Mutating an antibody Fv against a Brevundimonas MarR family regulator

The target was a MarR family DNA-binding transcriptional regulator from Brevundimonas, possibly just one domain of it.

Target sequence: MAYDATTGAAPRRSRRRNALLEALELFRAADPNVRLSTVLAFLYLCENEGFCISELAAASGMTLATASRASRSLIAPGAPGALAPALGLAELRPLGKVRALHLSPAGRDLRDRLDATIVQATTII

Starting Fv, numbered sequentially along each chain: VH: DVQLQESGPGLVKPSQSLSLTCSVTGYSITSVNLLNWIRQFPGNKLEWMGYIIYNGGTQYNPSLKNRVSITRDTSKNQFFLKLNSVTAEDTARYYCTRMREGLDYWGQGTLVTVSA VL: DIVMTQSQKFMSTSVGDRVSITCKASQNVDDLLAWYQQKPGQSPKLLIYSASDRYTGVPDRFTGSGSGTDFTLTINNMKSEDLADYFCQQMSGNVFTFGAGTKLELK

This is the structural model for those sequences.
Amino acid sequence: MAYDATTGAAPRRSRRRNALLEALELFRAADPNVRLSTVLAFLYLCENEGFCISELAAASGMTLATASRASRSLIAPGAPGALAPALGLAELRPLGKVRALHLSPAGRDLRDRLDATIVQATTII
Amino acid sequence: DVQLQESGPGLVKPSQSLSLTCSVTGYSITSVNLLNWIRQFPGNKLEWMGYIIYNGGTQYNPSLKNRVSITRDTSKNQFFLKLNSVTAEDTARYYCTRMREGLDYWGQGTLVTVSA
Amino acid sequence: DIVMTQSQKFMSTSVGDRVSITCKASQNVDDLLAWYQQKPGQSPKLLIYSASDRYTGVPDRFTGSGSGTDFTLTINNMKSEDLADYFCQQMSGNVFTFGAGTKLELK
Repeated sequence: MAYDATTGAAPRRSRRRNALLEALELFRAADPNVRLSTVLAFLYLCENEGFCISELAAASGMTLATASRASRSLIAPGAPGALAPALGLAELRPLGKVRALHLSPAGRDLRDRLDATIVQATTII
Repeated sequence: DVQLQESGPGLVKPSQSLSLTCSVTGYSITSVNLLNWIRQFPGNKLEWMGYIIYNGGTQYNPSLKNRVSITRDTSKNQFFLKLNSVTAEDTARYYCTRMREGLDYWGQGTLVTVSA
Repeated sequence: DIVMTQSQKFMSTSVGDRVSITCKASQNVDDLLAWYQQKPGQSPKLLIYSASDRYTGVPDRFTGSGSGTDFTLTINNMKSEDLADYFCQQMSGNVFTFGAGTKLELK
């Protein structure tokens, strides 16, 4: 609240974070050393659940190797192929003869918080 | 089930363009994986030429330089190969394929001969 | 480009044998490697993906192993229907590349 007419006092200016900074802080909270490729893989997954790793690579412009490593960083700790820190934001589910990436419950929560951050922002940058 | 079938001219003259069609049945090309063109030369060597994905994005083998293009017609559930400025070295059997974790569906292949 | 080398172009074998076909990548490809079988007059068929995962319908006598640069396809209890060309393929780079193939023949 920038101004409060009920008290009659001029409010002190508060510093506000922009939407991009707040979104990046949510990722940094999940992993202080998160790679940009992991962030991008998550965001592409938010747009299109059900990608296999090769489709993620093609859509994002990553190599298959980068997409594979990013995907393995997103699945649950201890899942087959998981690569530390293994954030638990995605799951591999069967899709016929291959496996496809989907958001986990934690991944959906992060997506929803990212959406809320952007929708409620007073500035983007 | 999923089927891919190549069609197009079997004979192309040098310096002209090779154009092939892949007709896909049992699977929508807008809801799917990477759709590739692979060719097999005399002597059995396989070469990946490029792919097109569900949203129309493409990737090409740089060894083909800018001679190759892959396009699609979603209303006909088809995707296409065009290879410009062909020479006898482009004589091969051309396959269209689908890729998920590997190249799991292949067409039967169509032989294209480049000869004067 | 990542060069895939299958050092044996031909291998002579007998029904019932254990056969191992090797593939070496010029650089690390993690486990992003597939194996294909091609019989005369037919299109290649996917056998193994992700270095060791059998594709649906592939008999369990086919096993894939290895990671990084050195990969092996093993056929246990070789059958006459397994006489074919076998190709490895990497999917690690932006350019997918194949080995030159290994043909299994009867002694």

All structures and binding outcomes here came from computation, and none was measured in an experiment.

The first design combined heavy-chain L34S/R100P with light-chain Y49F. L34, in CDR-H1, had rested against the target's S54 and A58. R100, in CDR-H3, had touched target C52 and V98, formed a salt bridge with E55 and hydrogen-bonded to S54 through its backbone, while framework Y49 only grazed target K97. Computed binding went down, and the starting Fv remained the template, the design on which further mutations were made. The model could not place the mutant reliably. Proline has neither a charge nor a backbone NH, and serine offers little hydrophobic surface, so either could have contributed.

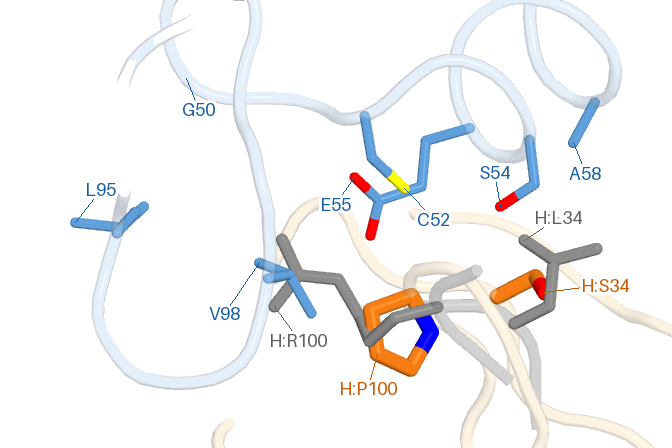
Heavy-chain R100P and L34S near target C52, S54, E55, A58 and V98, with old side chains in gray, new ones in orange and target residues in blue. The close-ups each come from a single predicted structure, whose polar contacts are dashed; the text goes by what most predictions agree on, which may be fewer bonds.

Light-chain D30N changed a CDR-L1 aspartate that had formed a salt bridge with the target's helical R69. The result was a predicted loss, with no trustworthy pose to inspect. Asparagine is nearly the same size as aspartate but neutral, which suggests that the negative charge mattered here.

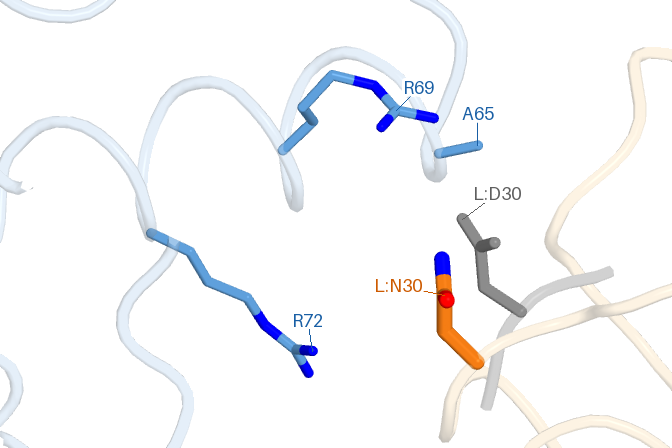
Light-chain D30N beside target A65, R69 and R72.

Heavy-chain R100F put an aromatic ring in place of the arginine that reached target C52, E55 and V98. By the model, this design was less likely to bind, and its position on the target was uncertain. Phenylalanine might cover cysteine and valine, but it offers nothing polar to E55, a plausible drawback.

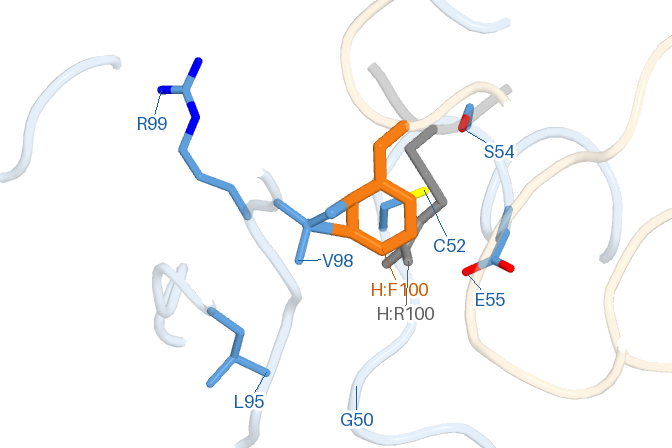
Heavy-chain R100F with target C52, S54, E55 and V98.

Next came heavy-chain N33Y/Y51F/R100N. N33 in CDR-H1 had only brushed target E55, Y51 in CDR-H2 had no consistent contact, and R100 supplied the salt bridge to E55. Computed binding fell, again without a dependable structure. A short, neutral asparagine probably could not replace the arginine's reach and charge in this template, though the other mutations may have shared the blame.

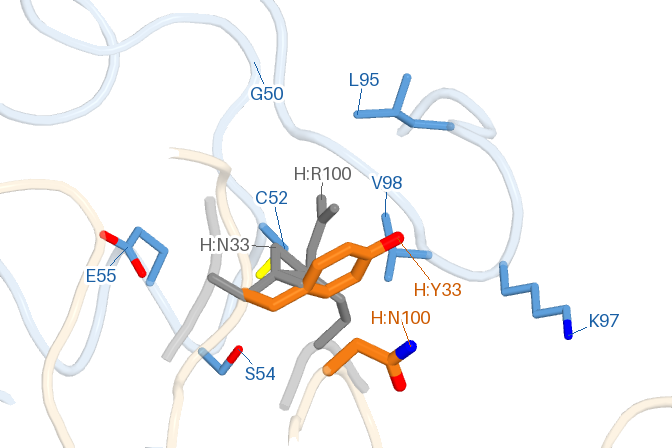
Heavy-chain R100N and N33Y near target C52, S54, E55 and V98.

Heavy-chain L34F/I53R/R100E altered the leucine against target S54 and A58, a CDR-H2 isoleucine that also met A58, and the arginine paired with E55. The model predicted a loss and settled on no clear binding mode. Glutamate at position 100 would face another acid, and arginine at 53 would bring charge to a small hydrophobic contact. Both looked unfavorable, but the effects could not be separated.

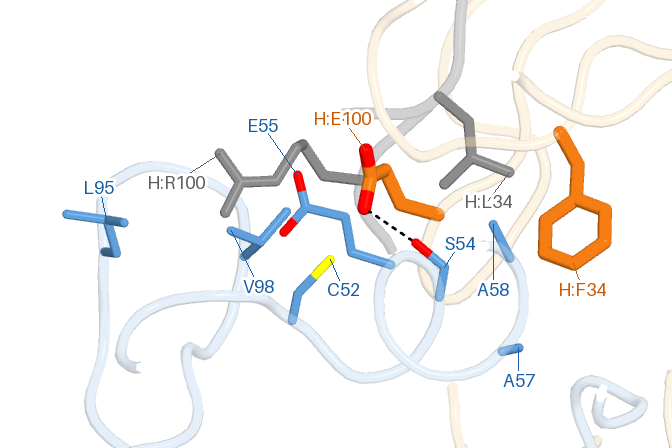
Heavy-chain R100E and L34F around target S54, E55, A57 and A58.

Heavy-chain L34F was then tried alone, enlarging the side chain that lay against target S54 and A58. Computed binding went up, and this became the template. F34 kept both contacts and added A57. Alanines leave a helix face fairly flat and open, so a broad ring probably covered it better than leucine did. The preceding loss therefore seemed to come from I53R, R100E or the combination.

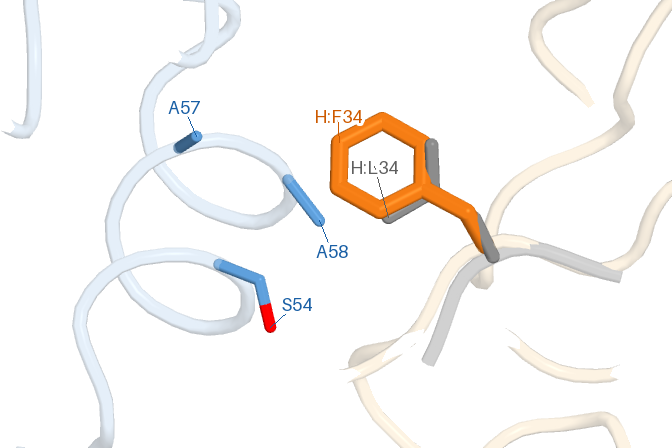
Heavy-chain L34F against target S54, A57 and A58, with the old binder laid onto the new pose.

Light-chain D30Q/T56Y/M91Y touched all three light-chain CDRs. D30 had paired with target R69, T56 in CDR-L2 had lain against K97, and M91 in CDR-L3 had met L64 in the starting complex. A large predicted loss followed, leaving no credible pose. Neutralizing D30 had already been unfavorable by itself, and the bulky tyrosines may have added crowding.

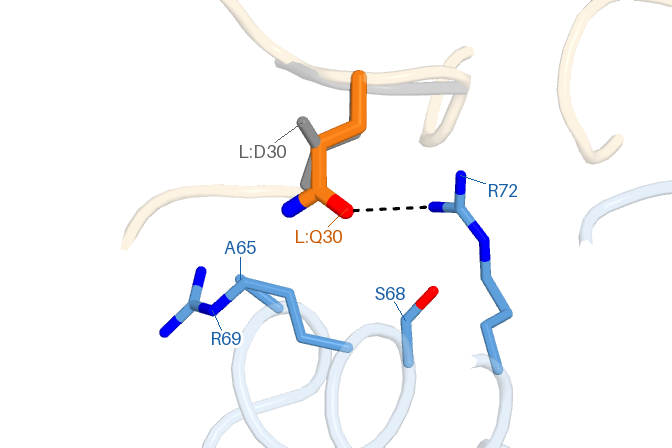
Light-chain D30Q near target A65, S68, R69 and R72.

Heavy-chain R100H replaced an arginine that, in the F34 template, still paired with target E55, touched V98 and made a backbone hydrogen bond to S54. Computed binding dropped sharply, and the model gave no reliable placement. Histidine is shorter and mostly neutral at physiological pH, so the likely cost was the salt bridge, with nothing in this template making up for it.

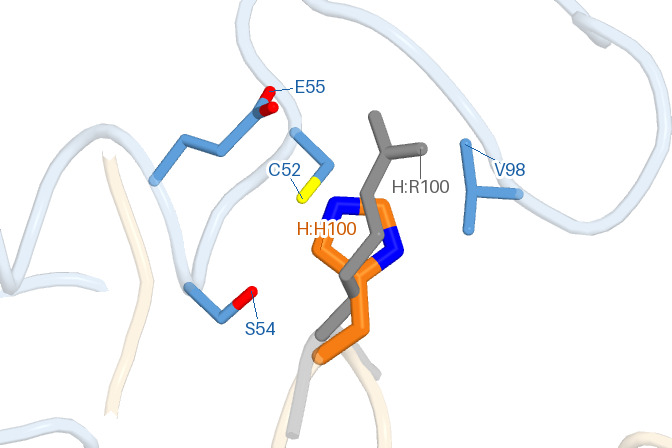
Heavy-chain R100H among target C52, S54, E55 and V98.

Light-chain Y49R/Y55N changed two tyrosines near target K97. Y49 had hydrogen-bonded to its backbone, and Y55 in CDR-L2 had leaned against it. Predicted binding was essentially unchanged, so the template stayed. R49 preserved the hydrogen bond and made contact with K97 and V98, while N55 lost steady contact. The backbone hydrogen bond to target S54 also passed from heavy-chain R100 to E101. The added and lost contacts may simply have cancelled.

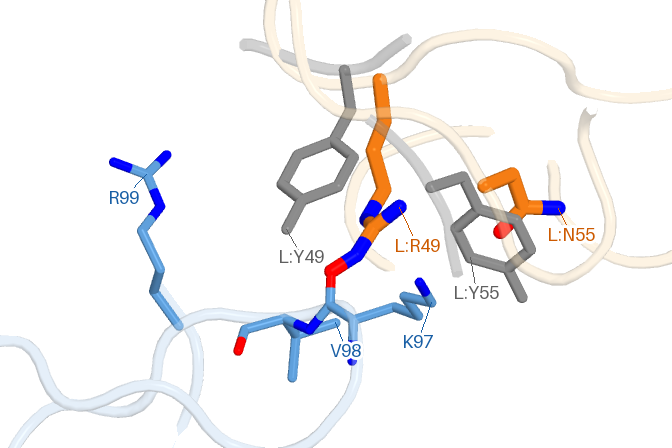
Light-chain Y49R and Y55N beside target K97, V98 and R99.

In heavy-chain V32P/Y54R, the CDR-H1 valine had touched target F51, E55, A58 and A59, and the CDR-H2 tyrosine had covered A58 and A59. This design was more likely to bind, by the model, and both mutations entered the template. P32 retained F51, E55 and A59, and R54 retained only A59. Since both lost A58, the contacts did not explain the gain. Proline may have steadied the loop in a useful shape, but neither mutation was tested alone.

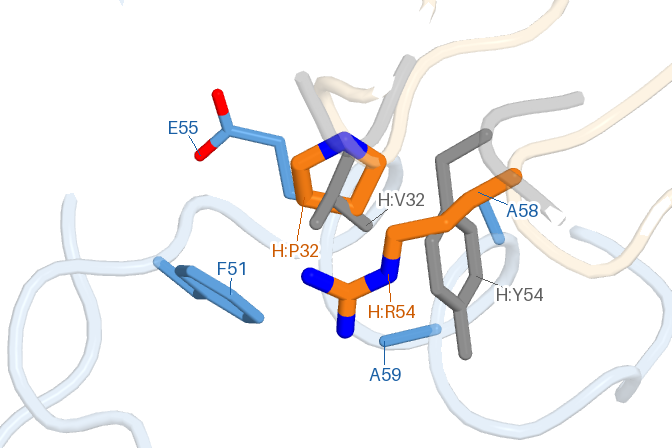
Heavy-chain V32P and Y54R near target F51, E55, A58 and A59.

Heavy-chain R54Y/M99L/R100H restored the CDR-H2 tyrosine and changed neighboring CDR-H3 residues. R54 had touched target A59, M99 had skimmed S54 and L64, and R100 had engaged S54, E55 and V98. The outcome was a predicted gain, and all three were carried forward. Y54 regained A58, L99 settled against L64, and H100 lay against C52, E55 and V98 without a salt bridge. Nearby, heavy-chain E101 picked up contact with target I53 and a backbone hydrogen bond to S54, and heavy-chain F34 traded S54 for L64. Light-chain D30 lost a salt bridge to target R72, and light-chain L32 lost L64.

R100H had given a large predicted loss in the earlier template, so its effect apparently depended on its neighbors. With P32 and L99 present, CDR-H3 may have seated differently, letting E101 anchor it. No single mutation could be credited.

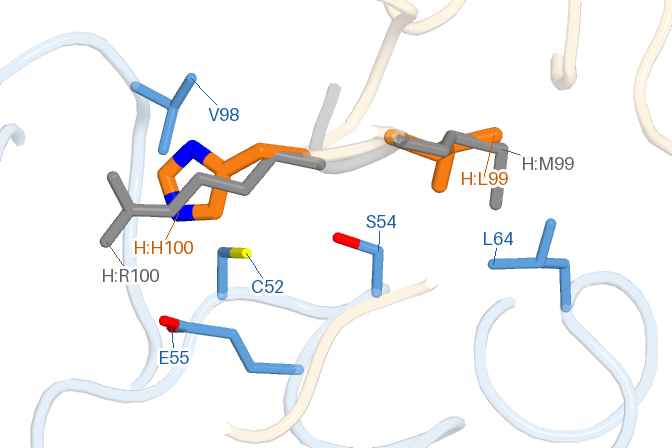
Heavy-chain R100H and M99L with target C52, S54, E55, L64 and V98.

Heavy-chain P32L/N33R replaced the proline against target F51 and A59 and an asparagine with only glancing contacts to S54, E55 and A58. Computed binding went down steeply. L32 touched F51, E55 and A59, and R33 formed a salt bridge with E55, but heavy-chain H100 lost C52 and E55, and light-chain Y55 lost V98. The arginine may have displaced the histidine, or the loop may have needed its proline. Either way, a new salt bridge did not ensure a better prediction.

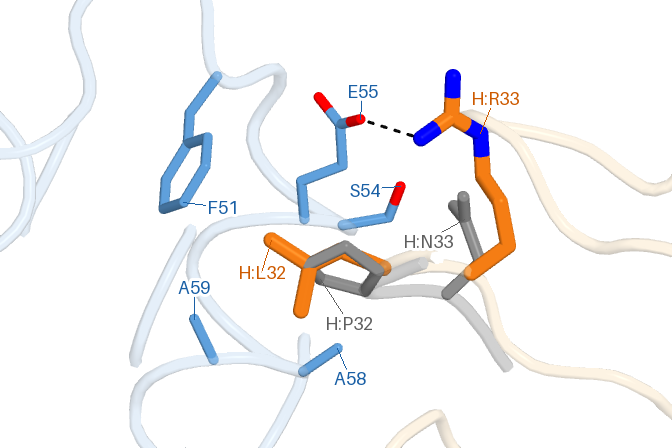
Heavy-chain P32L and N33R near target F51, S54, E55, A58 and A59.

The next design paired heavy-chain F34V with light-chain D31Y. F34 had spanned target A57, A58 and L64, and D31 in CDR-L1 had formed a salt bridge with R72. The model rated it far less likely to bind and found no convincing pose. Valine was probably too small to span that patch, in keeping with the earlier preference for phenylalanine over leucine, but the loss of an acid facing R72 could have mattered as much.

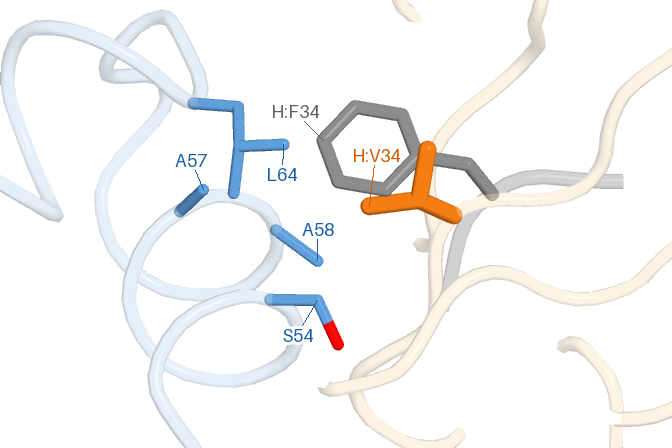
Heavy-chain F34V opposite target S54, A57, A58 and L64.

Heavy-chain P32R was combined with light-chain D53N/F96D. P32 had met target F51 and A59, D53 in CDR-L2 had paired with R99, and F96 in CDR-L3 had rested on L64. The predicted loss was large. R32 hydrogen-bonded to target N48 and kept A59 but lost F51, N53 only brushed K97 and R99, and D96 made no lasting contact. Heavy-chain F34 also slipped off L64. Giving up a salt bridge while putting charge beside a hydrophobic patch probably outweighed the new hydrogen bond.

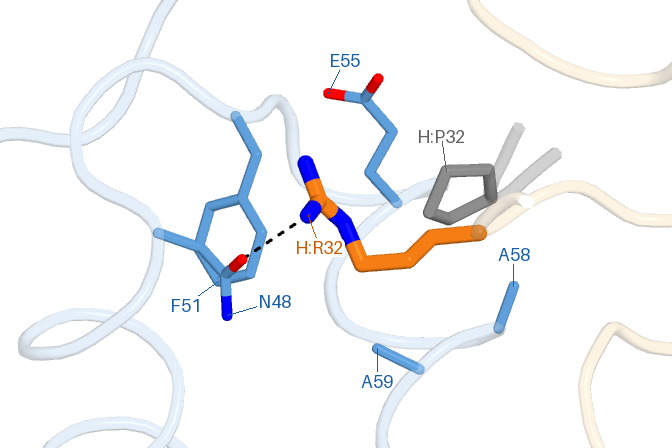
Heavy-chain P32R near target N48, F51, E55 and A59.

Heavy-chain E101L came with light-chain M91D. E101 had touched target C52, I53 and V98 and hydrogen-bonded to the I53 and S54 backbone as well as to S54 itself, whereas M91 by now hardly reached L64. Computed binding fell a long way. L101 kept only V98, and D91 sat against L64. A carboxylate suits the exposed backbone NH groups typical of a helix start, and leucine's side chain cannot accept those hydrogen bonds. That seemed a likely cause, although an acid against L64 may also have hurt.

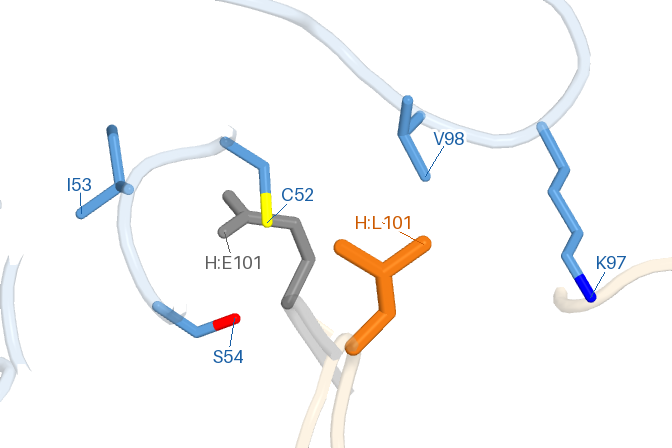
Heavy-chain E101L with target C52, I53, S54 and V98.

Another design joined heavy-chain N33Y to light-chain D53N/T56D. N33 had lightly touched target S54, E55 and A58, D53 had paired with R99, and T56 had lain against K97 while hydrogen-bonding to the G96 and K97 backbone. The design was less likely to bind, by the model. Y33 contacted E55, N53 lost R99, and D56 still touched K97 but without the hydrogen bonds or a salt bridge. The target's R72 switched partners from light-chain D31 to D30. A looser hold on the G96 to R99 stretch was a reasonable explanation, as aspartate lacks threonine's hydroxyl donor.

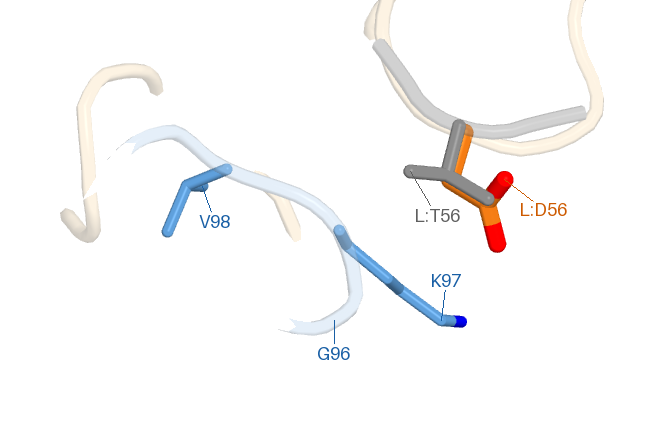
Light-chain T56D beside target G96, K97 and V98.

Heavy-chain P32R was also tested alone, replacing the proline that touched target F51 and A59. Computed binding went down, though less than when light-chain D53N/F96D had accompanied it. R32 hydrogen-bonded to N48 and touched F51, E55 and A59, and heavy-chain Y105 gained a hydrogen bond to target K97. However, light-chain T56 lost its hydrogen bonds to G96 and K97. Removing the proline may have shifted the whole Fv, so that extra local contacts came at a distant cost.

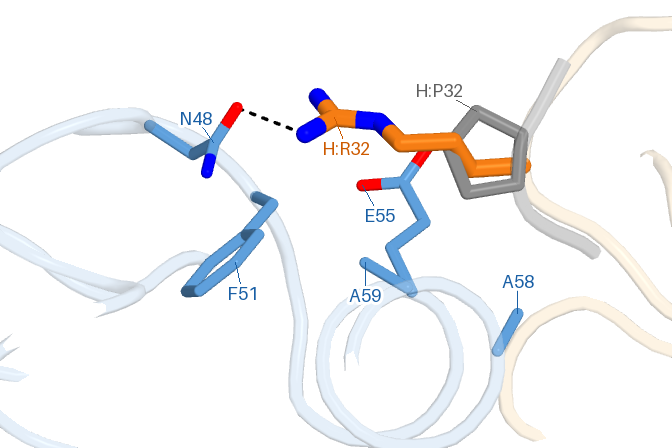
Heavy-chain P32R with target N48, F51, E55, A58 and A59.

The best design overall was the template produced by heavy-chain R54Y/M99L/R100H. It differed from the start by heavy-chain V32P/L34F/M99L/R100H, with the light chain unchanged. Its predicted binding was far better than that of the starting Fv, and its interface was modelled with confidence.

Final sequence: VH: DVQLQESGPGLVKPSQSLSLTCSVTGYSITSPNFLNWIRQFPGNKLEWMGYIIYNGGTQYNPSLKNRVSITRDTSKNQFFLKLNSVTAEDTARYYCTRLHEGLDYWGQGTLVTVSA VL: DIVMTQSQKFMSTSVGDRVSITCKASQNVDDLLAWYQQKPGQSPKLLIYSASDRYTGVPDRFTGSGSGTDFTLTINNMKSEDLADYFCQQMSGNVFTFGAGTKLELK

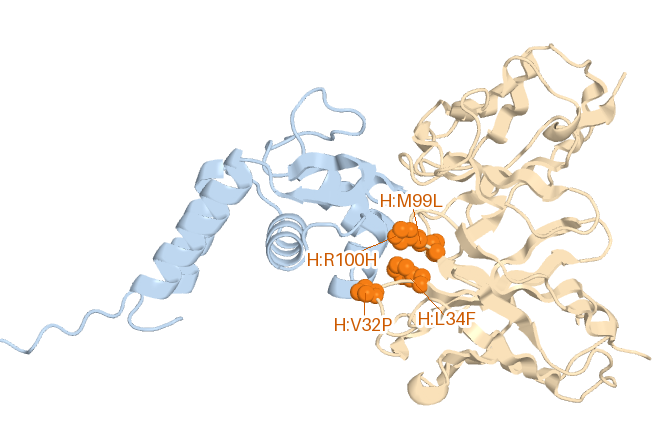
The whole final complex, with the target in pale blue, the binder in pale orange and side chains that differ from the start as orange spheres.

Taken together, the predictions favored hydrophobic cover over the target's A57, A58, A59 and L64, supplied by heavy-chain F34, Y54 and L99 and light-chain F96, with the best evidence for an aromatic ring at heavy-chain 34. They favored proline at heavy-chain 32, against target F51, and glutamate at heavy-chain 101, hydrogen-bonding to I53 and S54. Heavy-chain 100, facing E55, did best as arginine in the early templates and accepted histidine only alongside other changes. On the light chain, the model preferred acids at 30, 31 and 53, opposite target R69, R72 and R99, and threonine at 56 for the G96 and K97 backbone, although only D30 was tested in isolation. The predictions argued against neutralizing those acids, shrinking heavy-chain 34, placing charge beside target L64, or adding arginine to CDR-H1 at the expense of contacts elsewhere.